A nanobody against a DNA-binding protein from Actinomycetota

The most distinctive residue of this site is a phenylalanine in a loop near the end of the target, a DNA-binding protein from Actinomycetota. Its aromatic ring directly follows two acidic residues, so a binder meets hydrophobic surface and negative charge side by side.

The target sequence is: MTSPRDRAGGGDLPSGIGRPATRALEQAGITTLAAVSRHSAKELLALHGLGPKAIRVLTESLGERGLGFRVEDFQGTTP

The starting binder, a nanobody of 121 residues, is: EVQLVESGGGLVQPGGSLRLSCAASGFTFGLLESGWFRQAPGQEREFVAAIEVNGANTDYSDSAEGRFTISRDNAKNTVYLQMNSLKPEDTGVYFCARQFLEKPGEILTVWGQGTQVTVSS

Modelled complex:
Amino acid sequence: MTSPRDRAGGGDLPSGIGRPATRALEQAGITTLAAVSRHSAKELLALHGLGPKAIRVLTESLGERGLGFRVEDFQGTTP
Amino acid sequence: EVQLVESGGGLVQPGGSLRLSCAASGFTFGLLESGWFRQAPGQEREFVAAIEVNGANTDYSDSAEGRFTISRDNAKNTVYLQMNSLKPEDTGVYFCARQFLEKPGEILTVWGQGTQVTVSS
């Protein structure tokens, strides 16, 4: 049973990402791991408050559910 | 500084297989998405495959799908491209591209030197 008033906003976001990352995701409308999985790690790192610790924790939580970040094809990158 | 070591290229007959490897070292923060591109002489570089940081999601070009498999071993910081059922049109230089977090909020892409794959008919 998950309470909507638990710590960082009540969805299934892991508490280990910390409050700044949780606020950043919630402000972007991302409140579940399913919603996180629709975004690339690069896209999420652009959010203020979301850094490498948050990415590591999200990666682990997604993996436990057989999910991952959305894949980018490196558009705009050139050797 | 981040270094990529590519290996596994070479000459193979049509229908054969090769496995490319791309090992990363020298990064301060973690690696993110990784992928492979290829380029034949006189052609533009083209996307082959990409894999996200935990390996759960992948993406392939139309020409690679069904024949190539990208995978990663995070304990070794290495990304692989298994290439099966190779055709002469797969001939080219294959480049590993790996994203890493340079500092919070800054992602950089590092490219390997390229490894030659030749499929002779």
């Amino acid at each position: 049973m998950t309470s909507p008033r638990d710590r960082a906003g009540g969805g299934d976001l892991p508490s280990g990402i910390g409050r700044p990352a949780t606020r950043a995701l919630e402000q972007a409308g991302i409140t579940t791991l399913a919603a996180v999985s629709r975004h690339s790690a690069k896209e999420l790192l652009a959010l203020h408050g979301l850094g490498p610790k948050a990415i590591r924790v999200l990666t682990e939580s997604l993996g436990e559910r057989g999910l991952g970040f959305r894949v980018e094809d490196f558009q705009g990158t050139t050797p | 500084e981040v270094q990529l070591v590519e290996s596994g290229g070479g000459l193979v007959q049509p229908g054969g297989s090769l496995r490319l490897s791309c090992a990363a070292s020298g990064f301060t923060f973690g690696l993110l998405e990784s992928g492979w591109f290829r380029q034949a002489p006189g052609q533009e570089r083209e996307f082959v495959a990409a894999i996200e940081v935990n390996g759960a999601n992948t993406d392939y070009s139309d020409s690679a799908e069904g024949r190539f498999t990208i995978s990663r071993d995070n304990a070794k910081n290495t990304v692989y491209l298994q290439m099966n059922s190779l055709k002469p049109e797969d001939t080219g230089v294959y480049f590993c591209a790996r994203q890493f977090l340079e500092k919070p909020g800054e992602i950089l892409t590092v490219w390997g030197q390229g490894t030659q794959v030749t499929v002779s008919s």

All structures and binding effects here come from computation, not measurement. Numbering runs sequentially along each chain and follows no antibody scheme.

At the start, binder residues Glu33, Phe37 and Gln99 gather around that phenylalanine, Phe74. CDR2 lies along target residues Leu67 to Val71 and hydrogen-bonds to the backbone there, while CDR1 and CDR3 reach the target's helices at Leu45 and Pro52. Each candidate is made from, and compared with, the best design so far, which we call the baseline.

The first candidate is G35L+N54R. Binder Gly35 grazes target Phe74, and Asn54 in CDR2 hydrogen-bonds to the backbone of target Thr59 and Leu67. Predicted binding trails that of the baseline. No reliable bound arrangement emerges. Crowding or lost hydrogen bonds could be responsible, but the two mutations cannot be separated.

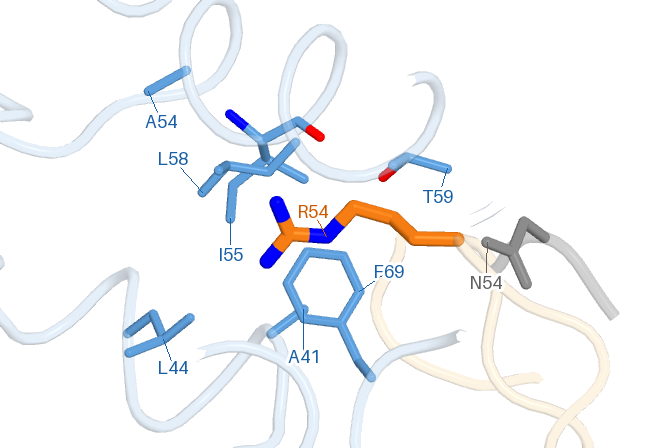
N54R is overlaid on the earlier pose near target Ile55, Thr59 and Phe69, with the old side chain gray, the new one orange and target residues blue. In every panel, a dashed line is a polar contact in that particular model; the discussion ignores those that don't recur across predictions.

E33M changes a CDR1 glutamate that touches target Val71, Glu72 and Phe74 and hydrogen-bonds to the Glu72 backbone, despite their like charges. Affinity is estimated to be lower than the baseline's. The variant cannot be placed with confidence, but the hydrogen bond may be worth more than relief from repulsion.

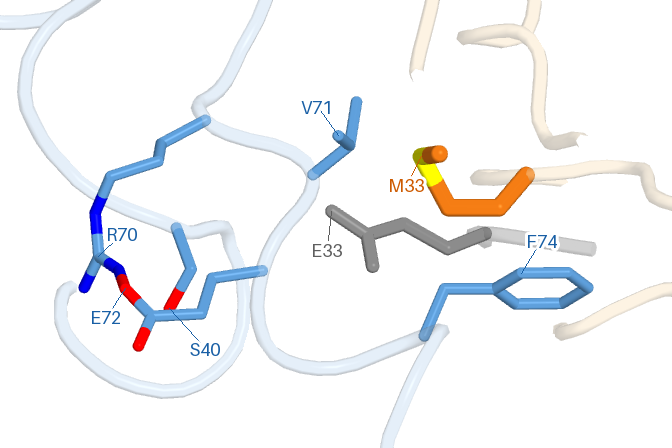
E33M is shown with target Val71, Glu72 and Phe74.

E52Y puts an aromatic ring in CDR2, where the glutamate rests against target Gly68 and Val71. Binding is expected to decrease relative to the baseline. The new contacts are uncertain; tyrosine may be too bulky to sit so close to the target's backbone.

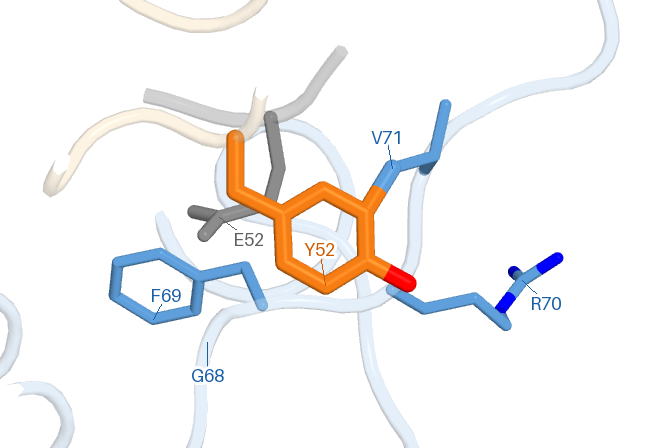
E52Y appears beside target residues Gly68 to Val71.

E52L offers the same target residues, Gly68 and Val71, a branched hydrocarbon in place of the glutamate. Modelled binding falls short of the baseline's. Again there is no dependable pose. Leucine and tyrosine both lack the carboxylate, which suggests that this group matters.

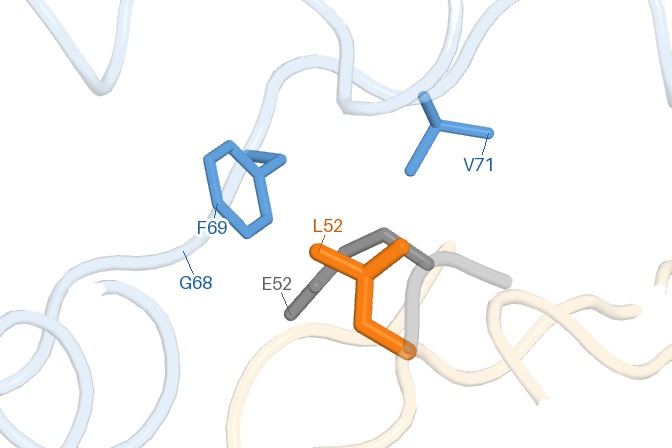
E52L is drawn with target Gly68, Phe69 and Val71.

E33R reverses the charge of the binder residue lying against target Val71, Glu72 and Phe74. The affinity estimate is lower than for the baseline. Although a positive charge looks attractive beside an acidic loop, no clear pose results. Arginine, like methionine, probably cannot replace glutamate as a hydrogen-bond acceptor.

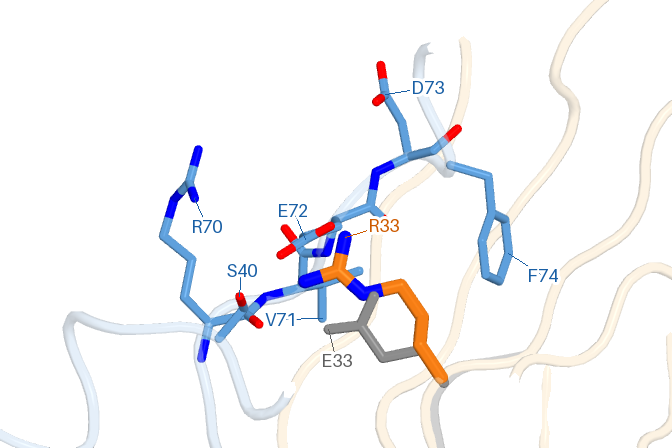
E33R is overlaid on the earlier pose near target Glu72, Asp73 and Phe74.

Q99A trims a CDR3 glutamine that leans on target Phe74. With this mutation, binding is expected to weaken relative to the baseline. The bound geometry is unresolved, though a lone methyl group would plausibly leave part of the ring uncovered.

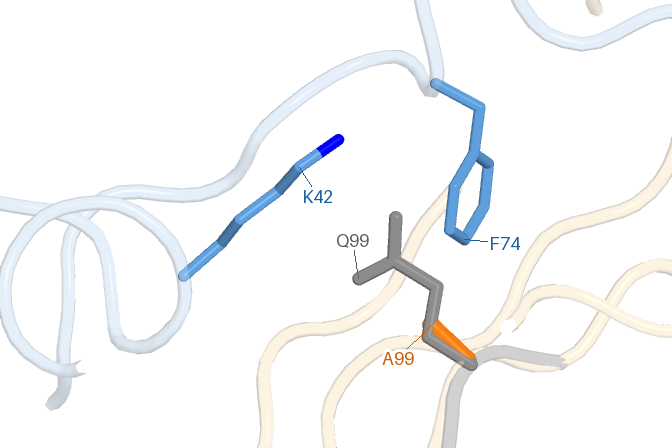
Q99A is superimposed on the earlier pose with target Lys42 and Phe74.

A56V enlarges a CDR2 alanine that touches target Leu67. Predicted binding far surpasses that of the baseline. Valine keeps that contact and also reaches target Gly68. A little more hydrophobic bulk likely seats CDR2 more snugly on the loop. A56V is carried forward.

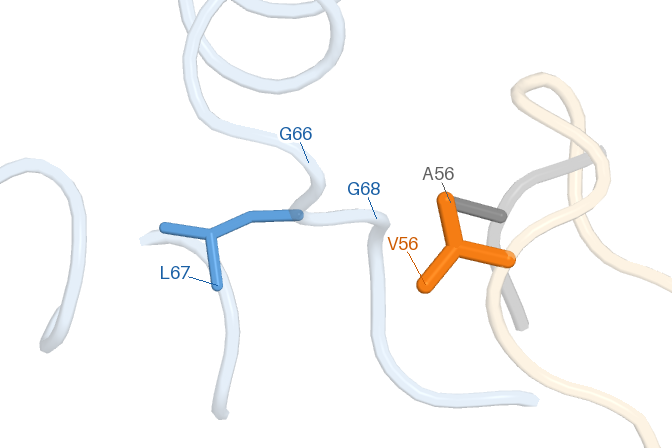
A56V is shown against target Gly66, Leu67 and Gly68.

E52F replaces a binder glutamate that, in the new baseline, touches target Gly68, Phe69 and Val71 and hydrogen-bonds to the Phe69 backbone. Affinity is estimated to be far lower than the baseline's. No trustworthy pose is found. Phenylalanine's side chain cannot make that bond, and probably fits poorly too.

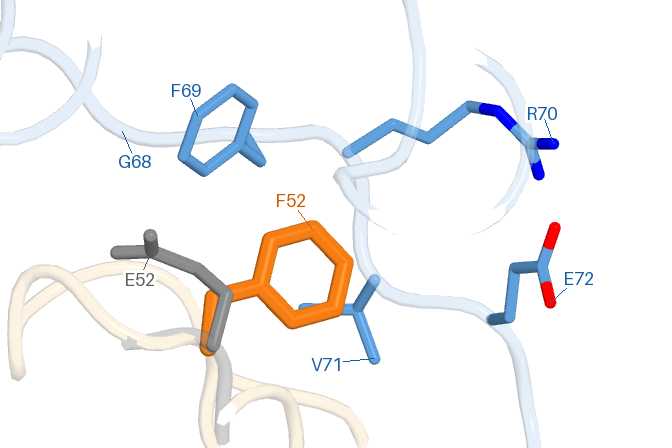
E52F is laid onto the earlier pose beside target residues Gly68 to Glu72.

E52D shortens that same glutamate, the partner of the target's Phe69 backbone, by one carbon. Binding is expected to increase over the baseline. Aspartate keeps the hydrogen bond and the Gly68 contact, while binder Glu33 gains a bond to the backbone of target Asp73. The shorter acid may let the surfaces settle together better. E52D joins the baseline.

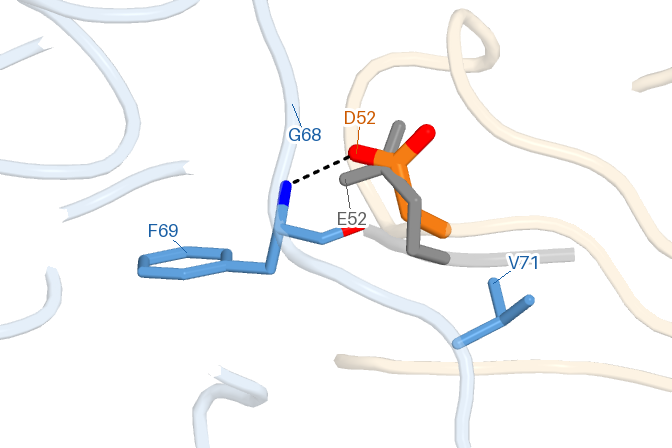
E52D appears with target Gly68, Phe69 and Val71.

F29H+I51F alters CDR1 and CDR2 residues that only brush target Pro52 and Val71, respectively. Computed binding trails the baseline's by a wide margin. His29 has no lasting target contact, and Phe51 still only skims Val71. Lost hydrophobic surface or crowding within the nanobody could each contribute.

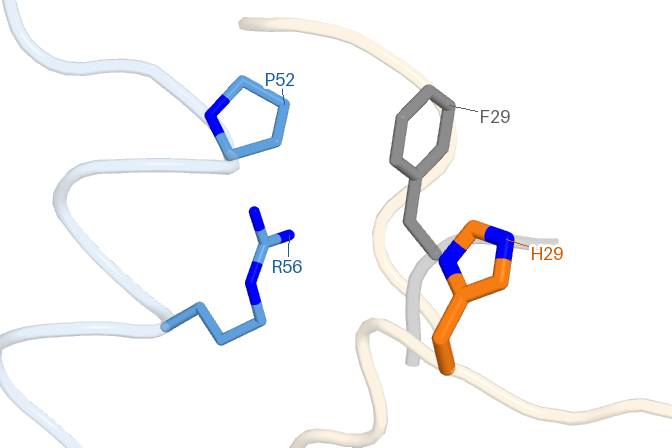
F29H is drawn near target Pro52 and Arg56.

Next comes E33M+I107L. Binder Glu33 now hydrogen-bonds to the backbone of target Glu72, Asp73 and Phe74, and Ile107 in CDR3 rests on target Lys42 and Leu45. Estimated affinity is below the baseline's. Both new side chains preserve the packing, but position 33 loses its hydrogen bonds, as does binder Asp52. This agrees with E33M alone and leaves the effect of I107L unknown.

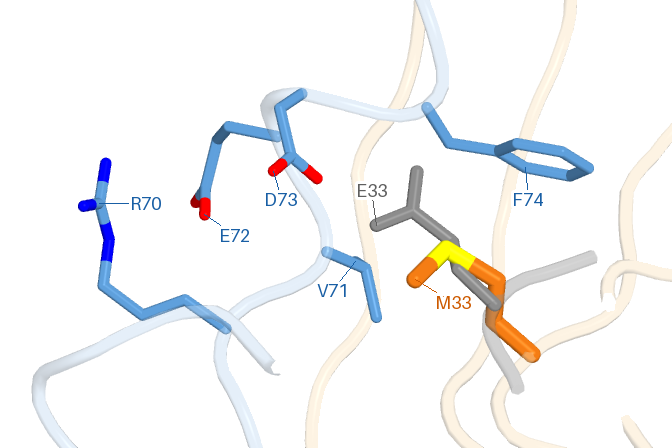
E33M is shown along target residues Arg70 to Phe74.

I51L moves a branch in a CDR2 side chain that scarcely reaches target Val71. Binding is expected to drop relative to the baseline. Leucine stays just as marginal, and binder Asn57 gains packing against target Phe69, so the contacts do not explain the result.

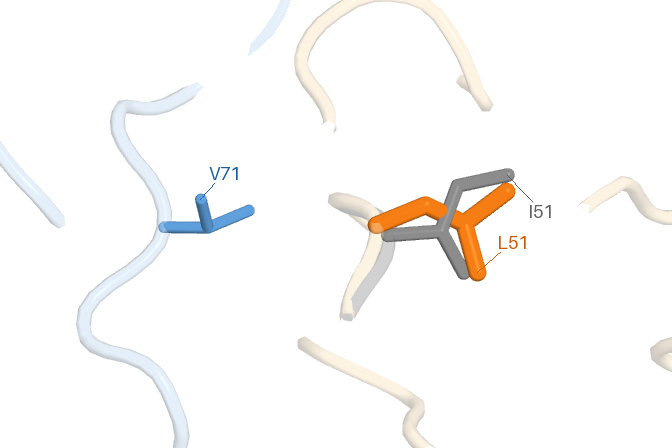
I51L appears next to target Val71.

E102Q+P104T changes CDR3, where Glu102 has no persistent target contact and Pro104 sits against target Pro52. Predicted binding exceeds the baseline's. Both new residues only graze Pro52, but binder Phe29 gains contact with target Lys53 and Arg56, and binder Asn54 with target Gly63. The benefit may come from a small repositioning, and neither mutation can be credited alone. Both are carried forward.

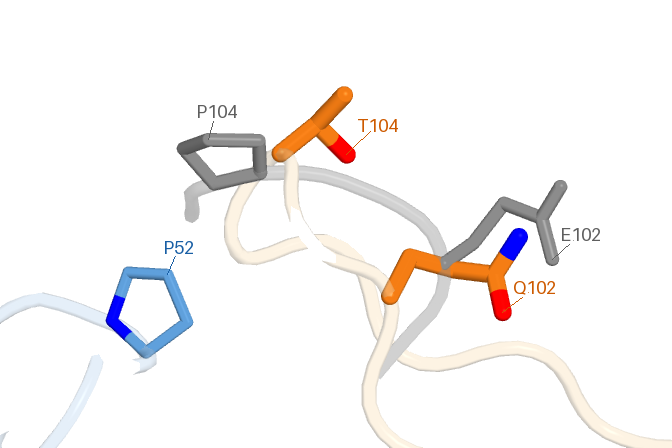
E102Q and P104T are drawn with target Pro52.

T109N replaces a CDR3 threonine touching target Phe74 and Thr77. Affinity is estimated to be close to the baseline's. Asparagine keeps only the Thr77 contact, suggesting that this particular touch on Phe74 is dispensable. The baseline retains threonine.

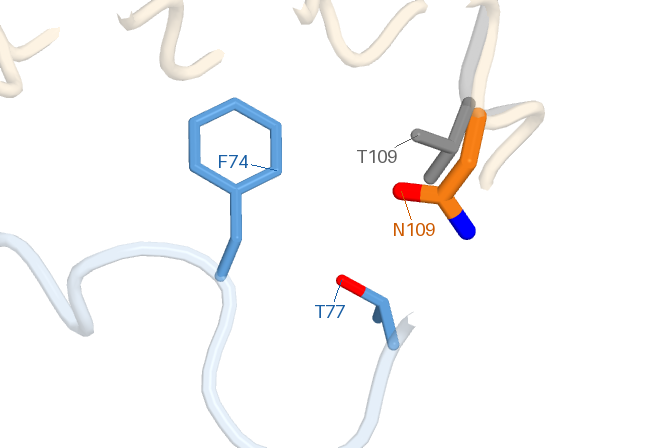
T109N is shown beside target Phe74 and Thr77.

R98K exchanges one positive CDR3 side chain for another at the fringe of target Phe74. Binding is expected to fall sharply from the baseline. Lysine also makes only glancing contact, but binder Phe29 leaves target Lys53, and binder Glu33 and Ala50 lose interactions with target Asp73. Arginine may support the shape of the binding surface in a way that charge alone cannot.

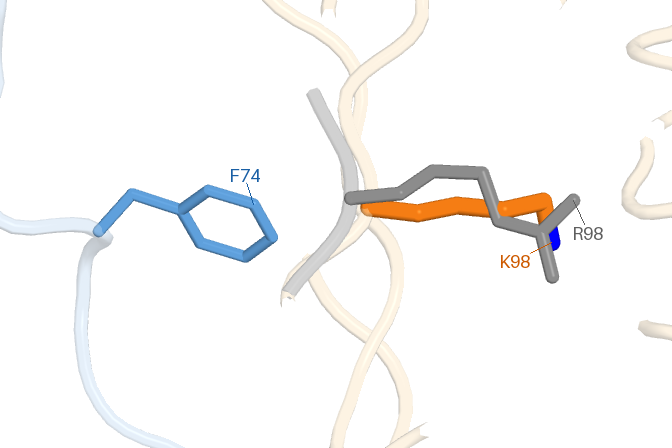
R98K appears near target Phe74.

In V56G+N57L, both mutations lie in CDR2. Val56 rests on target Gly66 and Leu67, and Asn57 hydrogen-bonds to the backbone of target Gly68 and Phe69. Modelled binding lags far behind the baseline's. The complex has no well-defined pose, plausibly because the pair removes both a packing side chain and a hydrogen-bonding amide.

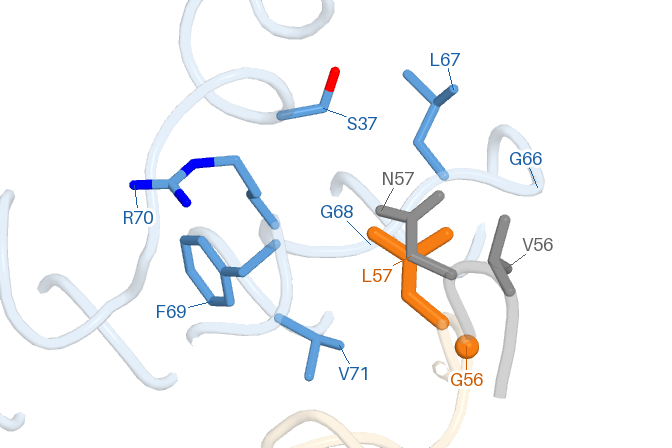
V56G and N57L are shown along target residues Gly66 to Val71.

D59H replaces a CDR2 aspartate that lies against another acid, target Asp73. Its estimated affinity is lower than the baseline's. Histidine touches target Val71 and Asp73, but binder Glu33 loses its bond to the Asp73 backbone. Disturbing the neighbors may cost more than removing the repulsion saves.

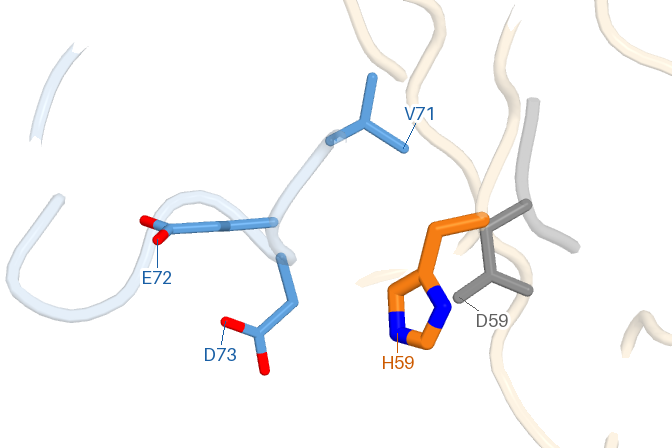
D59H is drawn with target Val71, Glu72 and Asp73.

F29E+Q99M acts on two patches: binder Phe29 covers target Pro52, Lys53 and Arg56, while binder Gln99 meets target Phe74. Binding is expected to decrease greatly relative to the baseline. Met99 still contacts Phe74, whereas Glu29 hardly reaches Arg56 despite their opposite charges. Losing the ring is a plausible cause, although Q99M may share the responsibility.

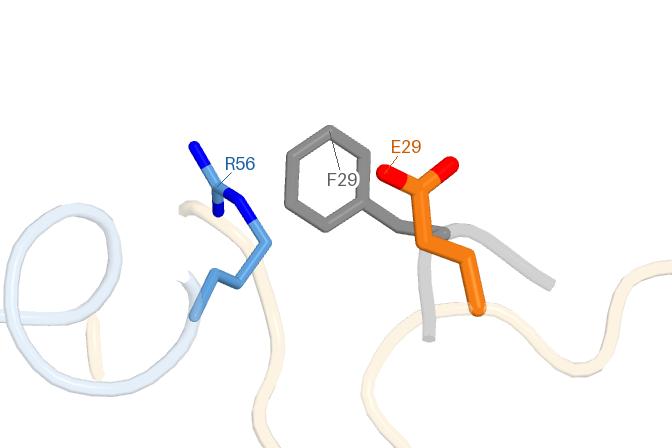
F29E is shown near target Arg56, with the old binder laid onto the new pose.

D59E+R98L lengthens the binder acid beside target Asp73 and replaces the arginine at the edge of target Phe74. Predicted binding is weaker than the baseline's. Glu59 touches target Val71 but remains near the charge of Asp73, Leu98 stays peripheral, and binder Phe29 loses target Lys53. That loss also accompanies R98K, hinting at an indirect role for Arg98.

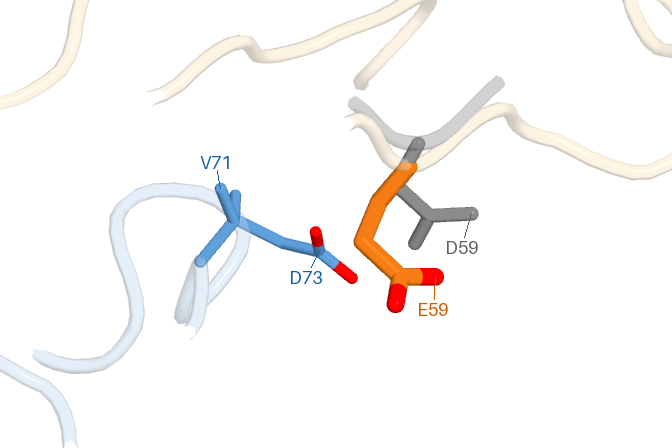
D59E appears with target Val71 and Asp73.

The best design overall carries E52D+A56V+E102Q+P104T. It is predicted to bind far better than the start, with a confidently modelled interface.

Its sequence is: EVQLVESGGGLVQPGGSLRLSCAASGFTFGLLESGWFRQAPGQEREFVAAIDVNGVNTDYSDSAEGRFTISRDNAKNTVYLQMNSLKPEDTGVYFCARQFLQKTGEILTVWGQGTQVTVSS

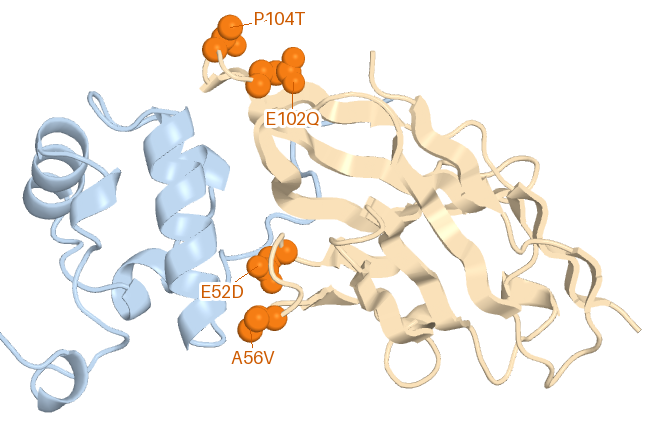
The whole final complex has the target in pale blue, the binder in pale orange and the side chains that differ from the start as orange spheres.

The predictions favor a binder that hydrogen-bonds to the backbone of this target's loop. That means asparagines at binder positions 54 and 57, though each is changed only in a pair, glutamate at 33, and a short acid at 52. Beside these polar groups, valine is preferred to alanine at 56, against target Leu67.

Packing completes the modelled interface. Binder Phe37 and Gln99 help enclose target Phe74, binder Leu101 and Ile107 cover target Leu45, and an aromatic ring at binder position 29 spans target Pro52, Lys53 and Arg56. The predictions also favor the binder's Gln102 and Thr104 as a pair, and keeping Ile51 and Arg98, although all four make little direct contact.

They disfavor bulky or hydrophobic side chains at binder position 52, methionine or arginine at 33, and alanine at 99. Nor do they support removing an acid merely because it sits near target Glu72 or Asp73: check first which backbone hydrogen bonds it makes or helps to hold in place.